# Side-chain substitutions in a minibinder against a putative restriction endonuclease

The target was a putative restriction endonuclease domain-containing protein from a Deltaproteobacteria bacterium.

Target sequence, possibly a single domain: MNWEEACAAPSLLNLPYKIELNEWGTIMMSPVSLQHSYYAKEIGILLEEFLEGGFSLLEAAVETTKGTRVPDVAWFTREHWQKNKGNFAASTAPMICVEVLSPSNAWGEMEEKKALFFAAGAEEVWVCVPDGKMRFFTTNGEIKKSEIAPGFPLEIILD

Starting binder sequence: GEVVESAEITLADGRVVPLDNDVFPGARFTLNDDGTVTIEAPDMTLIARQDGDPVLLRRASEQ

Folding the sequences together gives this model.
């Protein structure tokens, strides 16, 4: 199954899952809680507060070497958006890709997704852990704060 | 993994989402060692992740 077909599949509508595809076209379903949605929304708002020349998108699908993967939040430059807005998924990763983890996420899956987003062209990959703390990564490893958005908070408050 | 007739996925907010033939007609369910559930439906294959320990709702009667 390809991404356009998955987006059109009636059986996948209205489930409390984020869907992704692996390299064999298998649908990967990840549960989405209210807390997950809150962190994703707040990160999107904050991205637009600290950055200019683009905007944040939620669940913006990205083509990767191992299927279609969907960062929970992404920062698109206006130019990158103009190039991709007619597609079901971006052909290269947005500048910043953000994953919001649930309490039981397997760390190996997160390491793979980070590598795939970097290979697709992301400059930074961020991870929001279940207590709201932010971790920032480049291709060279973890950094203490974003180099793209150095004022971005190190913790998202669940209010 | 273990073939089951149904499973459920527990969300981080405590909601429970059943995975059965009402949701995926004609599907076969396998509970994997890593806590995911493989769903093999006639028209698609899916892997469902969950936020808590998987709960075996009902064993398959394949004995």
């Amino acid at each position: 199954m390809n991404w356009e077909e998955a987006c059109a599949a009636p059986s996948l509508l209205n489930l409390p899952y984020k869907i992704e595809l692996n390299e064999w076209g298998t649908i990967m379903m990840s549960p989405v809680s209210l807390q997950h949605s809150y962190y994703a929304k707040e990160i999107g708002i904050l991205l637009e507060e600290f950055l200019e020349g683009g905007f944040s998108l939620l669940e913006a699908a990205v083509e990767t070497t191992k299927g279609t993967r969907v960062p929970d939040v992404a920062w698109f430059t206006r130019e990158h958006w103009q190039k991709n807005k007619g597609n079901f998924a971006a052909s290269t990763a947005p500048m910043i890709c953000v994953e919001v983890l649930s309490p039981s996420n397997a760390w190996g899956e997160m390491e793979e997704k980070k590598a795939l987003f970097f290979a697709a062209g992301a400059e930074e990959v961020w991870v929001c852990v279940p207590d709201g703390k932010m971790r920032f990564f480049t291709t060279n490893g973890e950094i203490k704060k974003s180099e793209i958005a150095p004022g971005f908070p190190l913790e998202i408050i669940l209010d | 993994g273990e073939v089951v007739e149904s499973a459920e996925i527990t969300l981080a907010d405590g909601r429970v989402v059943p995975l059965d033939n009402d949701v995926f007609p004609g599907a076969r369910f396998t509970l994997n060692d890593d806590g995911t559930v493989t769903i093999e439906a006639p028209d698609m294959t899916l892997i469902a992740r969950q936020d808590g320990d998987p709960v075996l709702l009902r064993r398959a009667s394949e004995q």

All structures and binding outcomes here were predicted by computer, not measured.

Variant 1. Carrying serine in place of Arg15 and valine in place of Ile47, the binder was predicted to bind less well than the starting design, which remained the baseline. Arg15 had hydrogen-bonded to the backbone of target Val32, while Ile47 had rested against target Thr26 and paired its backbone with target Ile27 and Met29. The variant could not be placed reliably, so the loss of arginine's reach was only one possible cause.

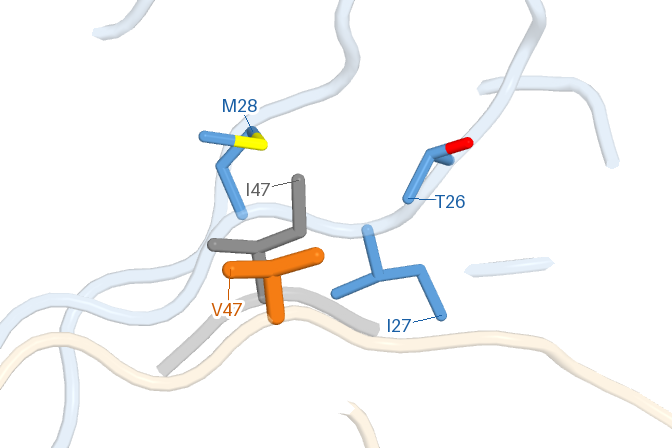
Valine (orange) in place of binder Ile47 (gray), with target Thr26, Ile27 and Met28 (blue). Here and below, any dashes link polar atoms that lie close in one sampled model; only those that persist from model to model count as bonds in the text.

Variant 2. Glutamate in place of Asp13 and histidine in place of Arg49, both in loops, pushed predicted binding downward. Asp13 had touched target Ser33, and Arg49 had formed a salt bridge with target Glu109. No dependable pose emerged, but histidine, shorter and mostly uncharged, would probably have struggled to keep that bridge.

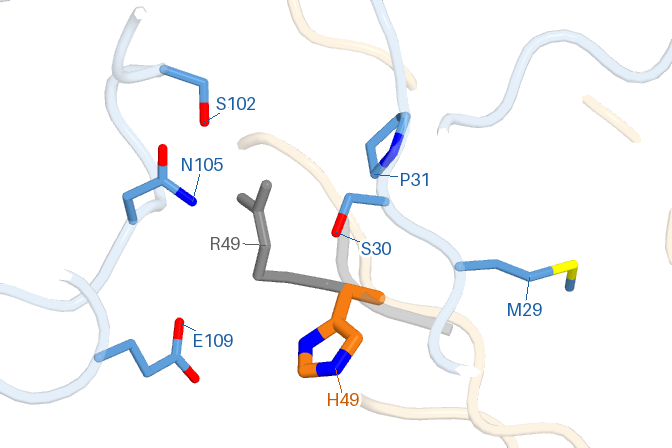
Histidine in place of binder Arg49, with target Met29, Pro31 and Glu109.

Variant 3. The binder received phenylalanine in place of Val17, on strand 3, and alanine in place of Leu46, on strand 6. Predicted binding improved, and this became the baseline. Phe17 lay against target Leu15 and Pro16, whereas valine had met Pro16 and Tyr17. Ala46 kept leucine's contacts with target Ile27 and Met29. Binder Val23, Phe24 and Ala48 newly reached target Ser11, Leu12 and Tyr17, respectively, suggesting a closer overall fit.

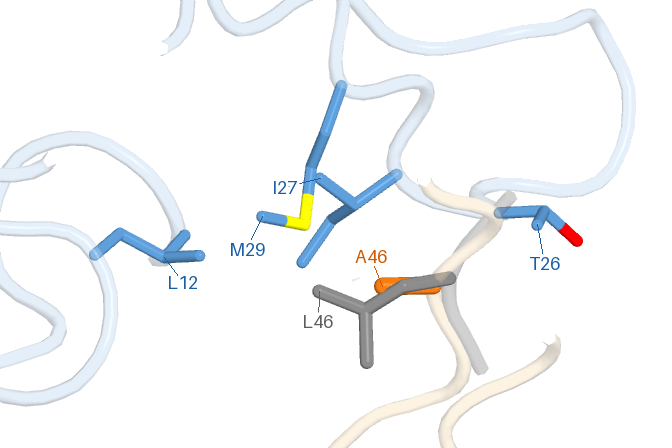
Alanine in place of binder Leu46, with target Leu12, Ile27 and Met29.

Variant 4. With lysine in place of Arg49 and threonine in place of Val55, modelled binding improved, and both were carried forward. Like arginine, Lys49 made a backbone hydrogen bond with target Met29 and a salt bridge with target Glu109. Loop position 55 had no lasting target contact in either form. The contacts did not explain the gain.

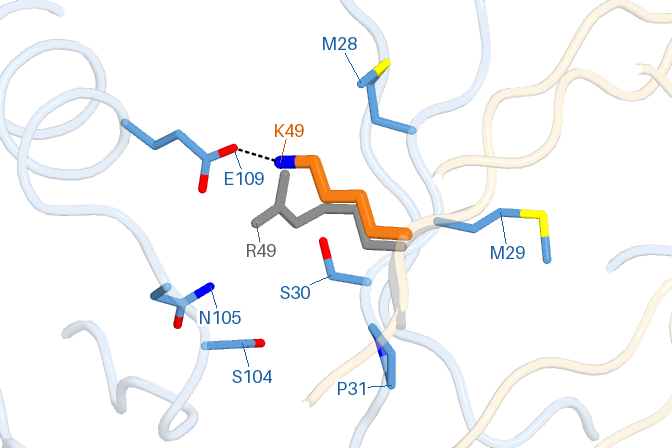
Lysine in place of binder Arg49, with target Met29, Ser30 and Glu109.

Variant 5. With glutamine in place of Phe17, predicted engagement with the target remained about steady, and the baseline stood. The ring had packed against target Leu15, Pro16 and Tyr17, which glutamine only grazed. Binder Ile9 lost target Tyr17, but binder Val23 and Phe24 gained target Leu15, perhaps compensating.

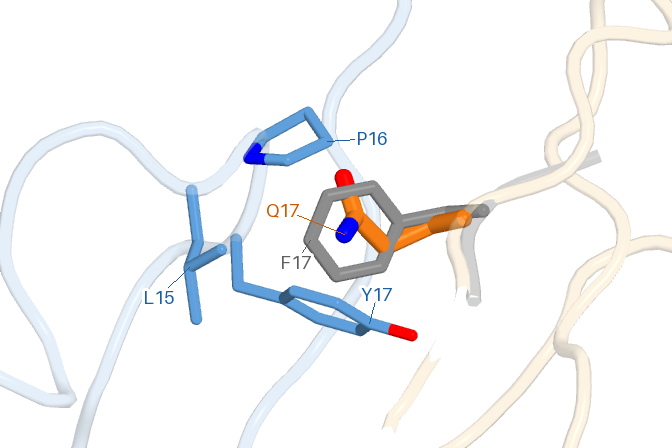
Glutamine in place of binder Phe17, with target Leu15, Pro16 and Tyr17.

Variant 6. Carrying histidine in place of Thr45 and glycine in place of Ala46, the binder fell below the baseline in predicted binding. His45 kept the backbone hydrogen bond to target Ile27 and added contact with target Thr26, but Gly46 largely lost alanine's packing against Ile27. Glycine may also have loosened the strand, although either substitution could have been responsible.

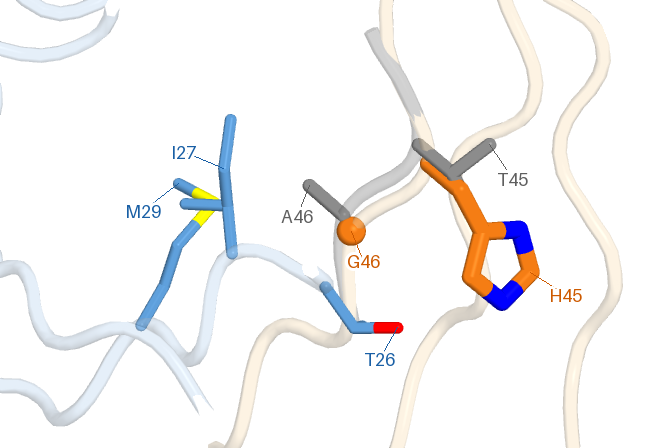
Histidine and glycine in place of binder Thr45 and Ala46, with target Thr26, Ile27 and Met29.

Variant 7. Valine in place of Phe17, a return to the starting residue, pushed predicted binding upward and set a new baseline. Valine gave up target Leu15 but held Pro16 and Tyr17. Binder Arg15 regained its hydrogen bond to target Val32, and the backbone of Lys49 gained one to target Tyr17. A compact nonpolar side chain apparently suited this patch, which suggested that Ala46 had driven the gain in variant 3.

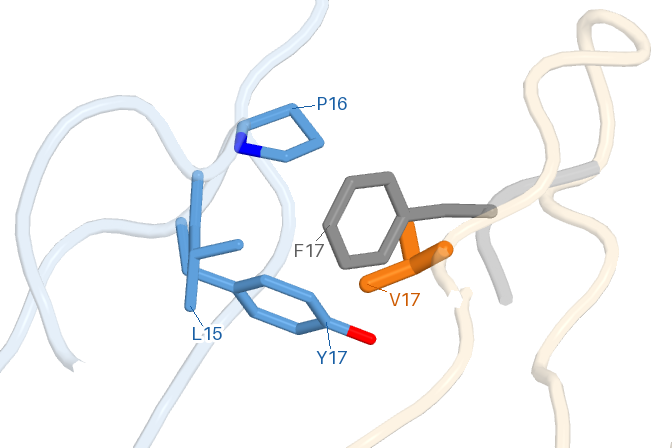
Valine in place of binder Phe17, with target Leu15, Pro16 and Tyr17.

Variant 8. The binder was given leucine in place of Met44 and arginine in place of Lys49. A large predicted impairment followed. Leu44, on strand 6, still met target Met1 and Ile27. Arg49 kept the bridge to target Glu109 but lacked the backbone hydrogen bond to target Tyr17. That loss may have contributed, though it hardly explained so steep a drop.

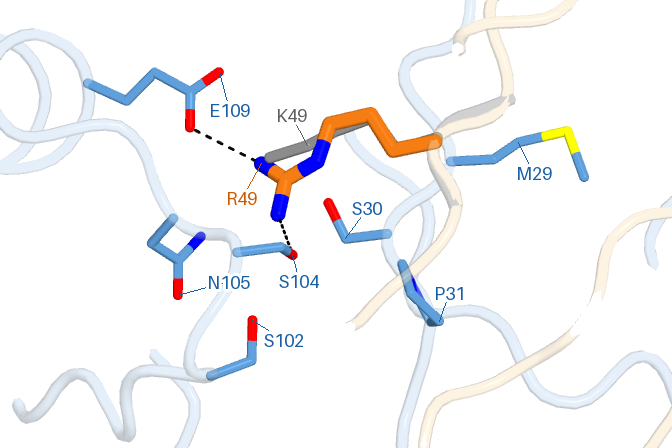
Arginine in place of binder Lys49, with target Met29, Pro31 and Glu109.

Variant 9. With methionine in place of Phe24 and tryptophan in place of Thr45, computed binding suffered badly. Phe24, in a loop, had leaned on target Ser11 and Leu12, whereas methionine merely brushed the surface, and binder Val23 lost its backbone hydrogen bond to Ser11. Trp45 kept its backbone pairing and added target Thr26. A loosened loop and tryptophan's bulk were both plausible causes.

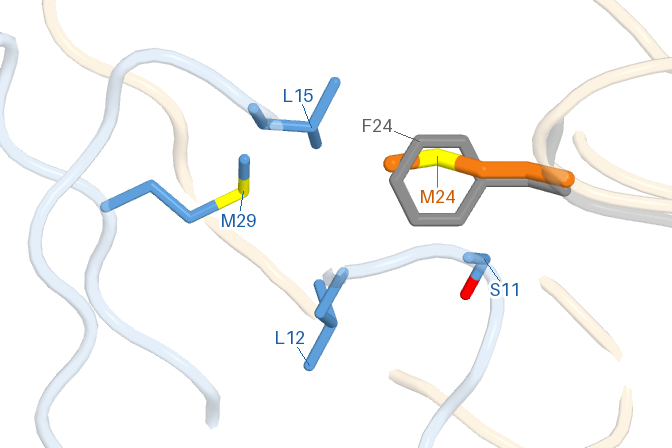
Methionine in place of binder Phe24, with target Ser11, Leu12, Leu15 and Met29.

Variant 10. With serine in place of Gly1, engagement was expected to stay about level, and the baseline was retained. Neither residue made lasting contact with the target, so this end of the binder probably mattered little.

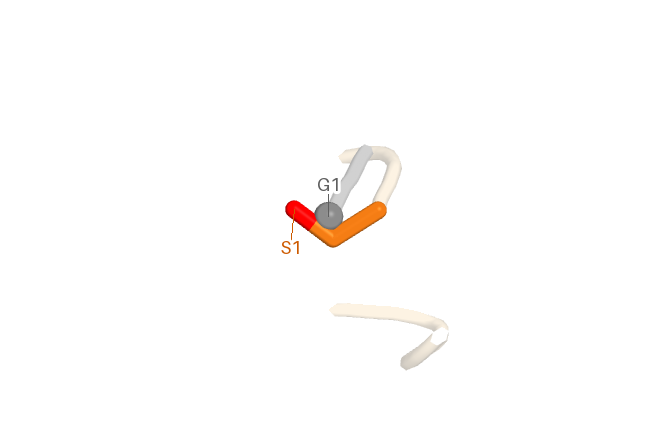
Serine in place of binder Gly1, with no target residue near enough to draw.

Variant 11. Carrying aspartate in place of Ala48 and glutamate in place of Gln50, the binder was greatly impaired in predicted binding. Ala48 had nestled against target Tyr17 and Met29, while Gln50 had only skimmed target Pro31 and Ser104. No trustworthy pose resulted. Burying a charge at position 48 would probably be costly, and two acids flanking Lys49 might also repel target Glu109.

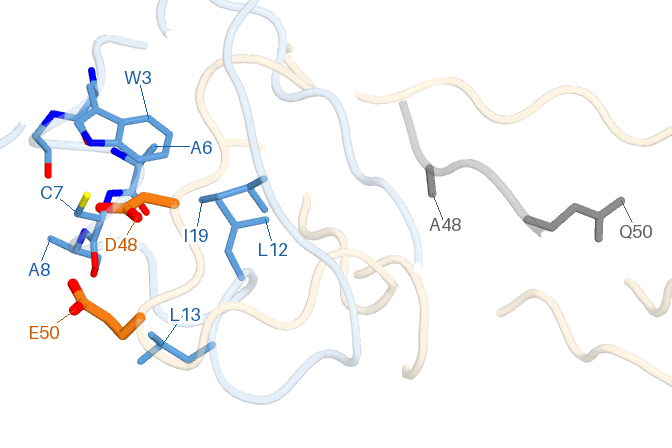
Aspartate and glutamate in place of binder Ala48 and Gln50, overlaid on the baseline pose, with target Trp3, Leu12 and Ile19.

Variant 12. Glutamine in place of Ala46 and arginine in place of Lys49 drove predicted binding sharply downward. Ala46 had sat against target Ile27, and Lys49 had linked target Tyr17, Met29 and Glu109. The new arrangement was uncertain. A larger polar group may have suited the nonpolar Ile27 poorly, but arginine had also accompanied the decline in variant 8.

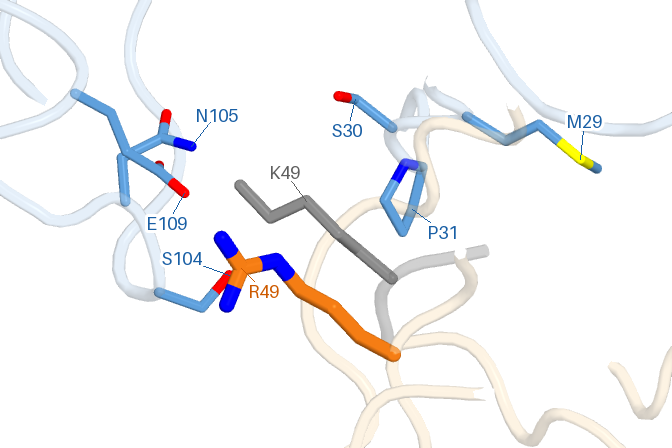
Arginine in place of binder Lys49, overlaid on the baseline pose, with target Met29 and Glu109.

Variant 13. The binder took methionine in place of Val17 and aspartate in place of Lys49. Weaker modelled binding followed. Met17 kept target Pro16 but lost Tyr17. Asp49 preserved both backbone hydrogen bonds, yet the salt bridge to target Glu109 disappeared, as expected of a charge reversal. Either loss could have mattered.

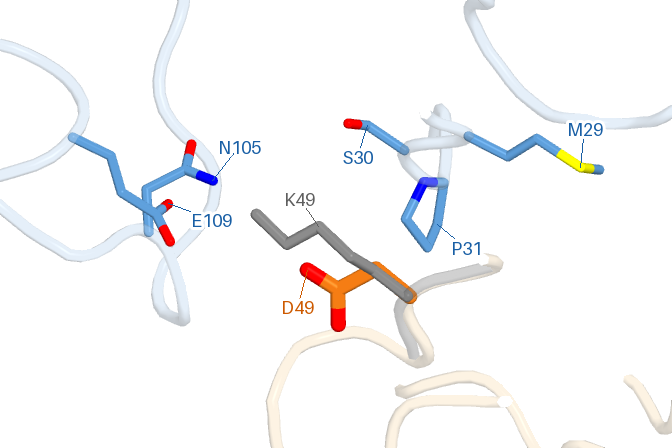
Aspartate in place of binder Lys49, with target Met29, Asn105 and Glu109.

Variant 14. With glutamine in place of Asp51, predicted binding suffered. This loop residue kept its contact with target Pro31 and added target Ser102, so the contacts offered no clear reason. Aspartate's charge or shorter length may have been useful here.

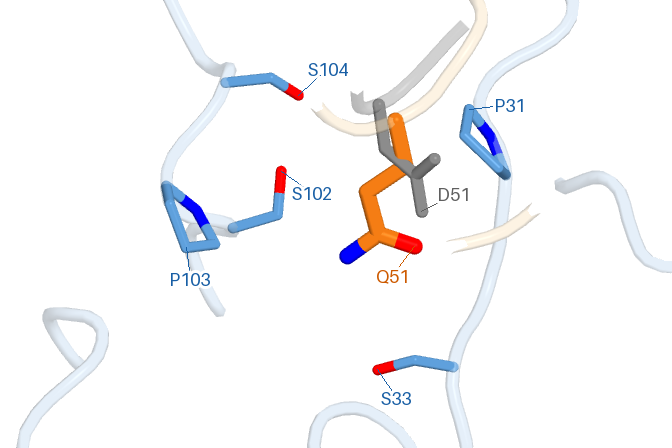
Glutamine in place of binder Asp51, with target Pro31, Ser102 and Ser104.

Variant 15. With tyrosine in place of Asp43, modelled engagement faded. Aspartate, in the loop before strand 6, had scarcely reached target Met1, and tyrosine made only glancing contact with target Met1 and Ser11. The ring found no firm seat, but the cause of the decline remained unclear.

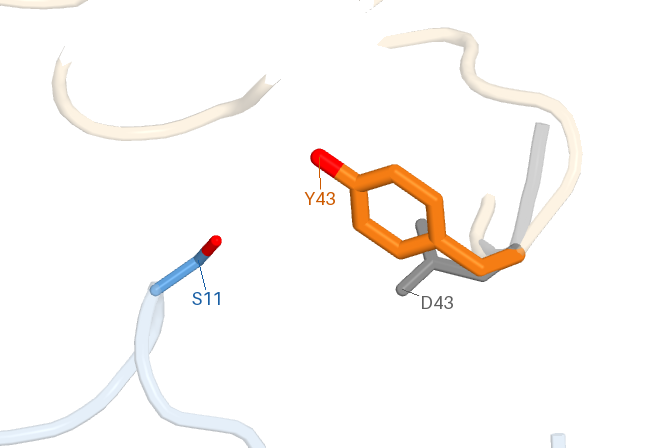
Tyrosine in place of binder Asp43, with target Ser11.

Variant 16. Carrying serine in place of Ala46 and leucine in place of Lys49, the binder was predicted to bind far less well than the baseline. Its placement was unresolved. Leucine could not have reproduced lysine's salt bridge to target Glu109, and serine would have brought a hydroxyl to the spot where alanine met the nonpolar target Ile27.

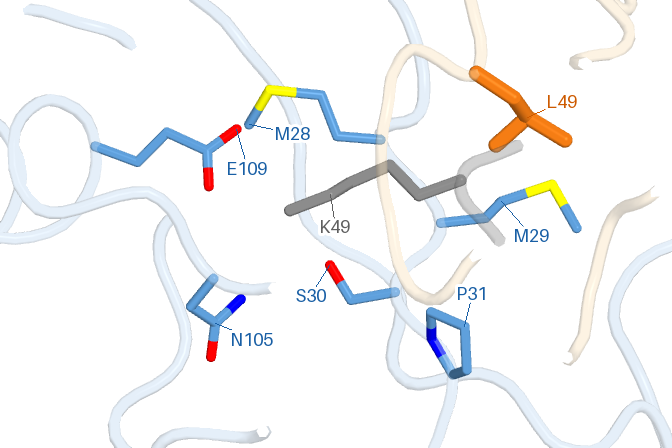
Leucine in place of binder Lys49, overlaid on the baseline pose, with target Met29 and Glu109.

Variant 17. Methionine in place of Val23 and asparagine in place of Gln50 moved predicted binding upward, and both entered the baseline. Met23 kept its loop's backbone hydrogen bond to target Ser11 and extended to target Leu15. Asn50 had no lasting contact where glutamine had skimmed the surface, while binder Lys49 gained target Ser30. The added nonpolar packing was a plausible cause, though neither substitution was tested alone.

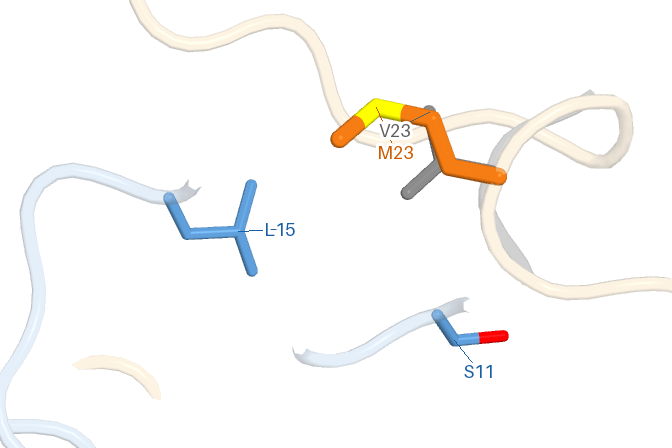
Methionine in place of binder Val23, with target Ser11 and Leu15.

Variant 18. The binder received lysine in place of Thr45 and methionine in place of Ala46. A severe loss of predicted binding followed. Both kept their links to target Ile27, with Lys45 adding target Thr26 and Met46 adding target Met29. However, binder Met23 lost its hydrogen bond to target Ser11, suggesting that bulk on the strand had shifted the loop.

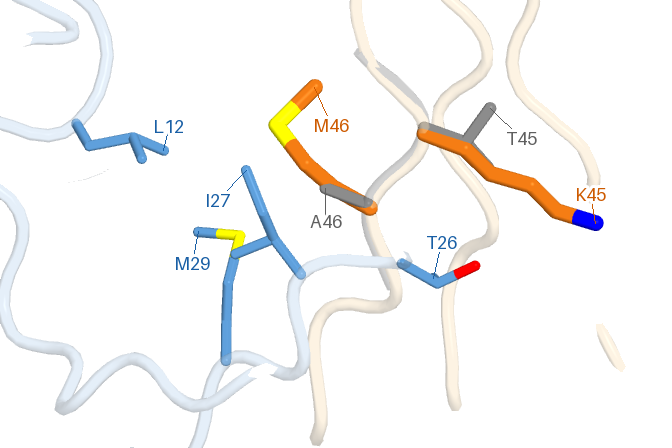
Lysine and methionine in place of binder Thr45 and Ala46, with target Thr26, Ile27 and Met29.

The best design was variant 17, predicted to bind far better than the start. It carried Met23, Ala46, Lys49, Asn50 and Thr55.

Final binder sequence: GEVVESAEITLADGRVVPLDNDMFPGARFTLNDDGTVTIEAPDMTAIAKNDGDPTLLRRASEQ

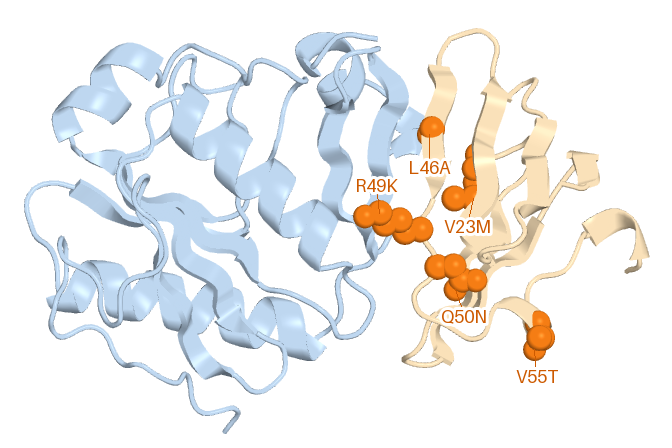
The final complex, with the target pale blue, the binder pale orange and side chains differing from the start as orange spheres.

The predictions favored a binder whose backbone at positions 45, 47 and 49 paired with the target strand at Ile27 and Met29. Along this stretch they favored nonpolar Met44 and Ile47, small alanines at 46 and 48, and lysine at 49 facing target Glu109. Around it, binder Leu11 and a compact Val17 covered target Pro16, Arg15 reached the backbone of target Val32, and Met23 and Phe24 between them met target Ser11 and Leu15.

Single substitutions argued against phenylalanine at binder position 17, tyrosine at 43 and glutamine at 51. Paired ones argued, less conclusively, against bulk at 45, departures from alanine at 46, acids at 48 and 50, and replacing Arg15, Phe24 or Lys49. Overall, the predictions favored a snug strand with its hydrogen bonds and salt bridge intact over larger side chains that merely added contacts.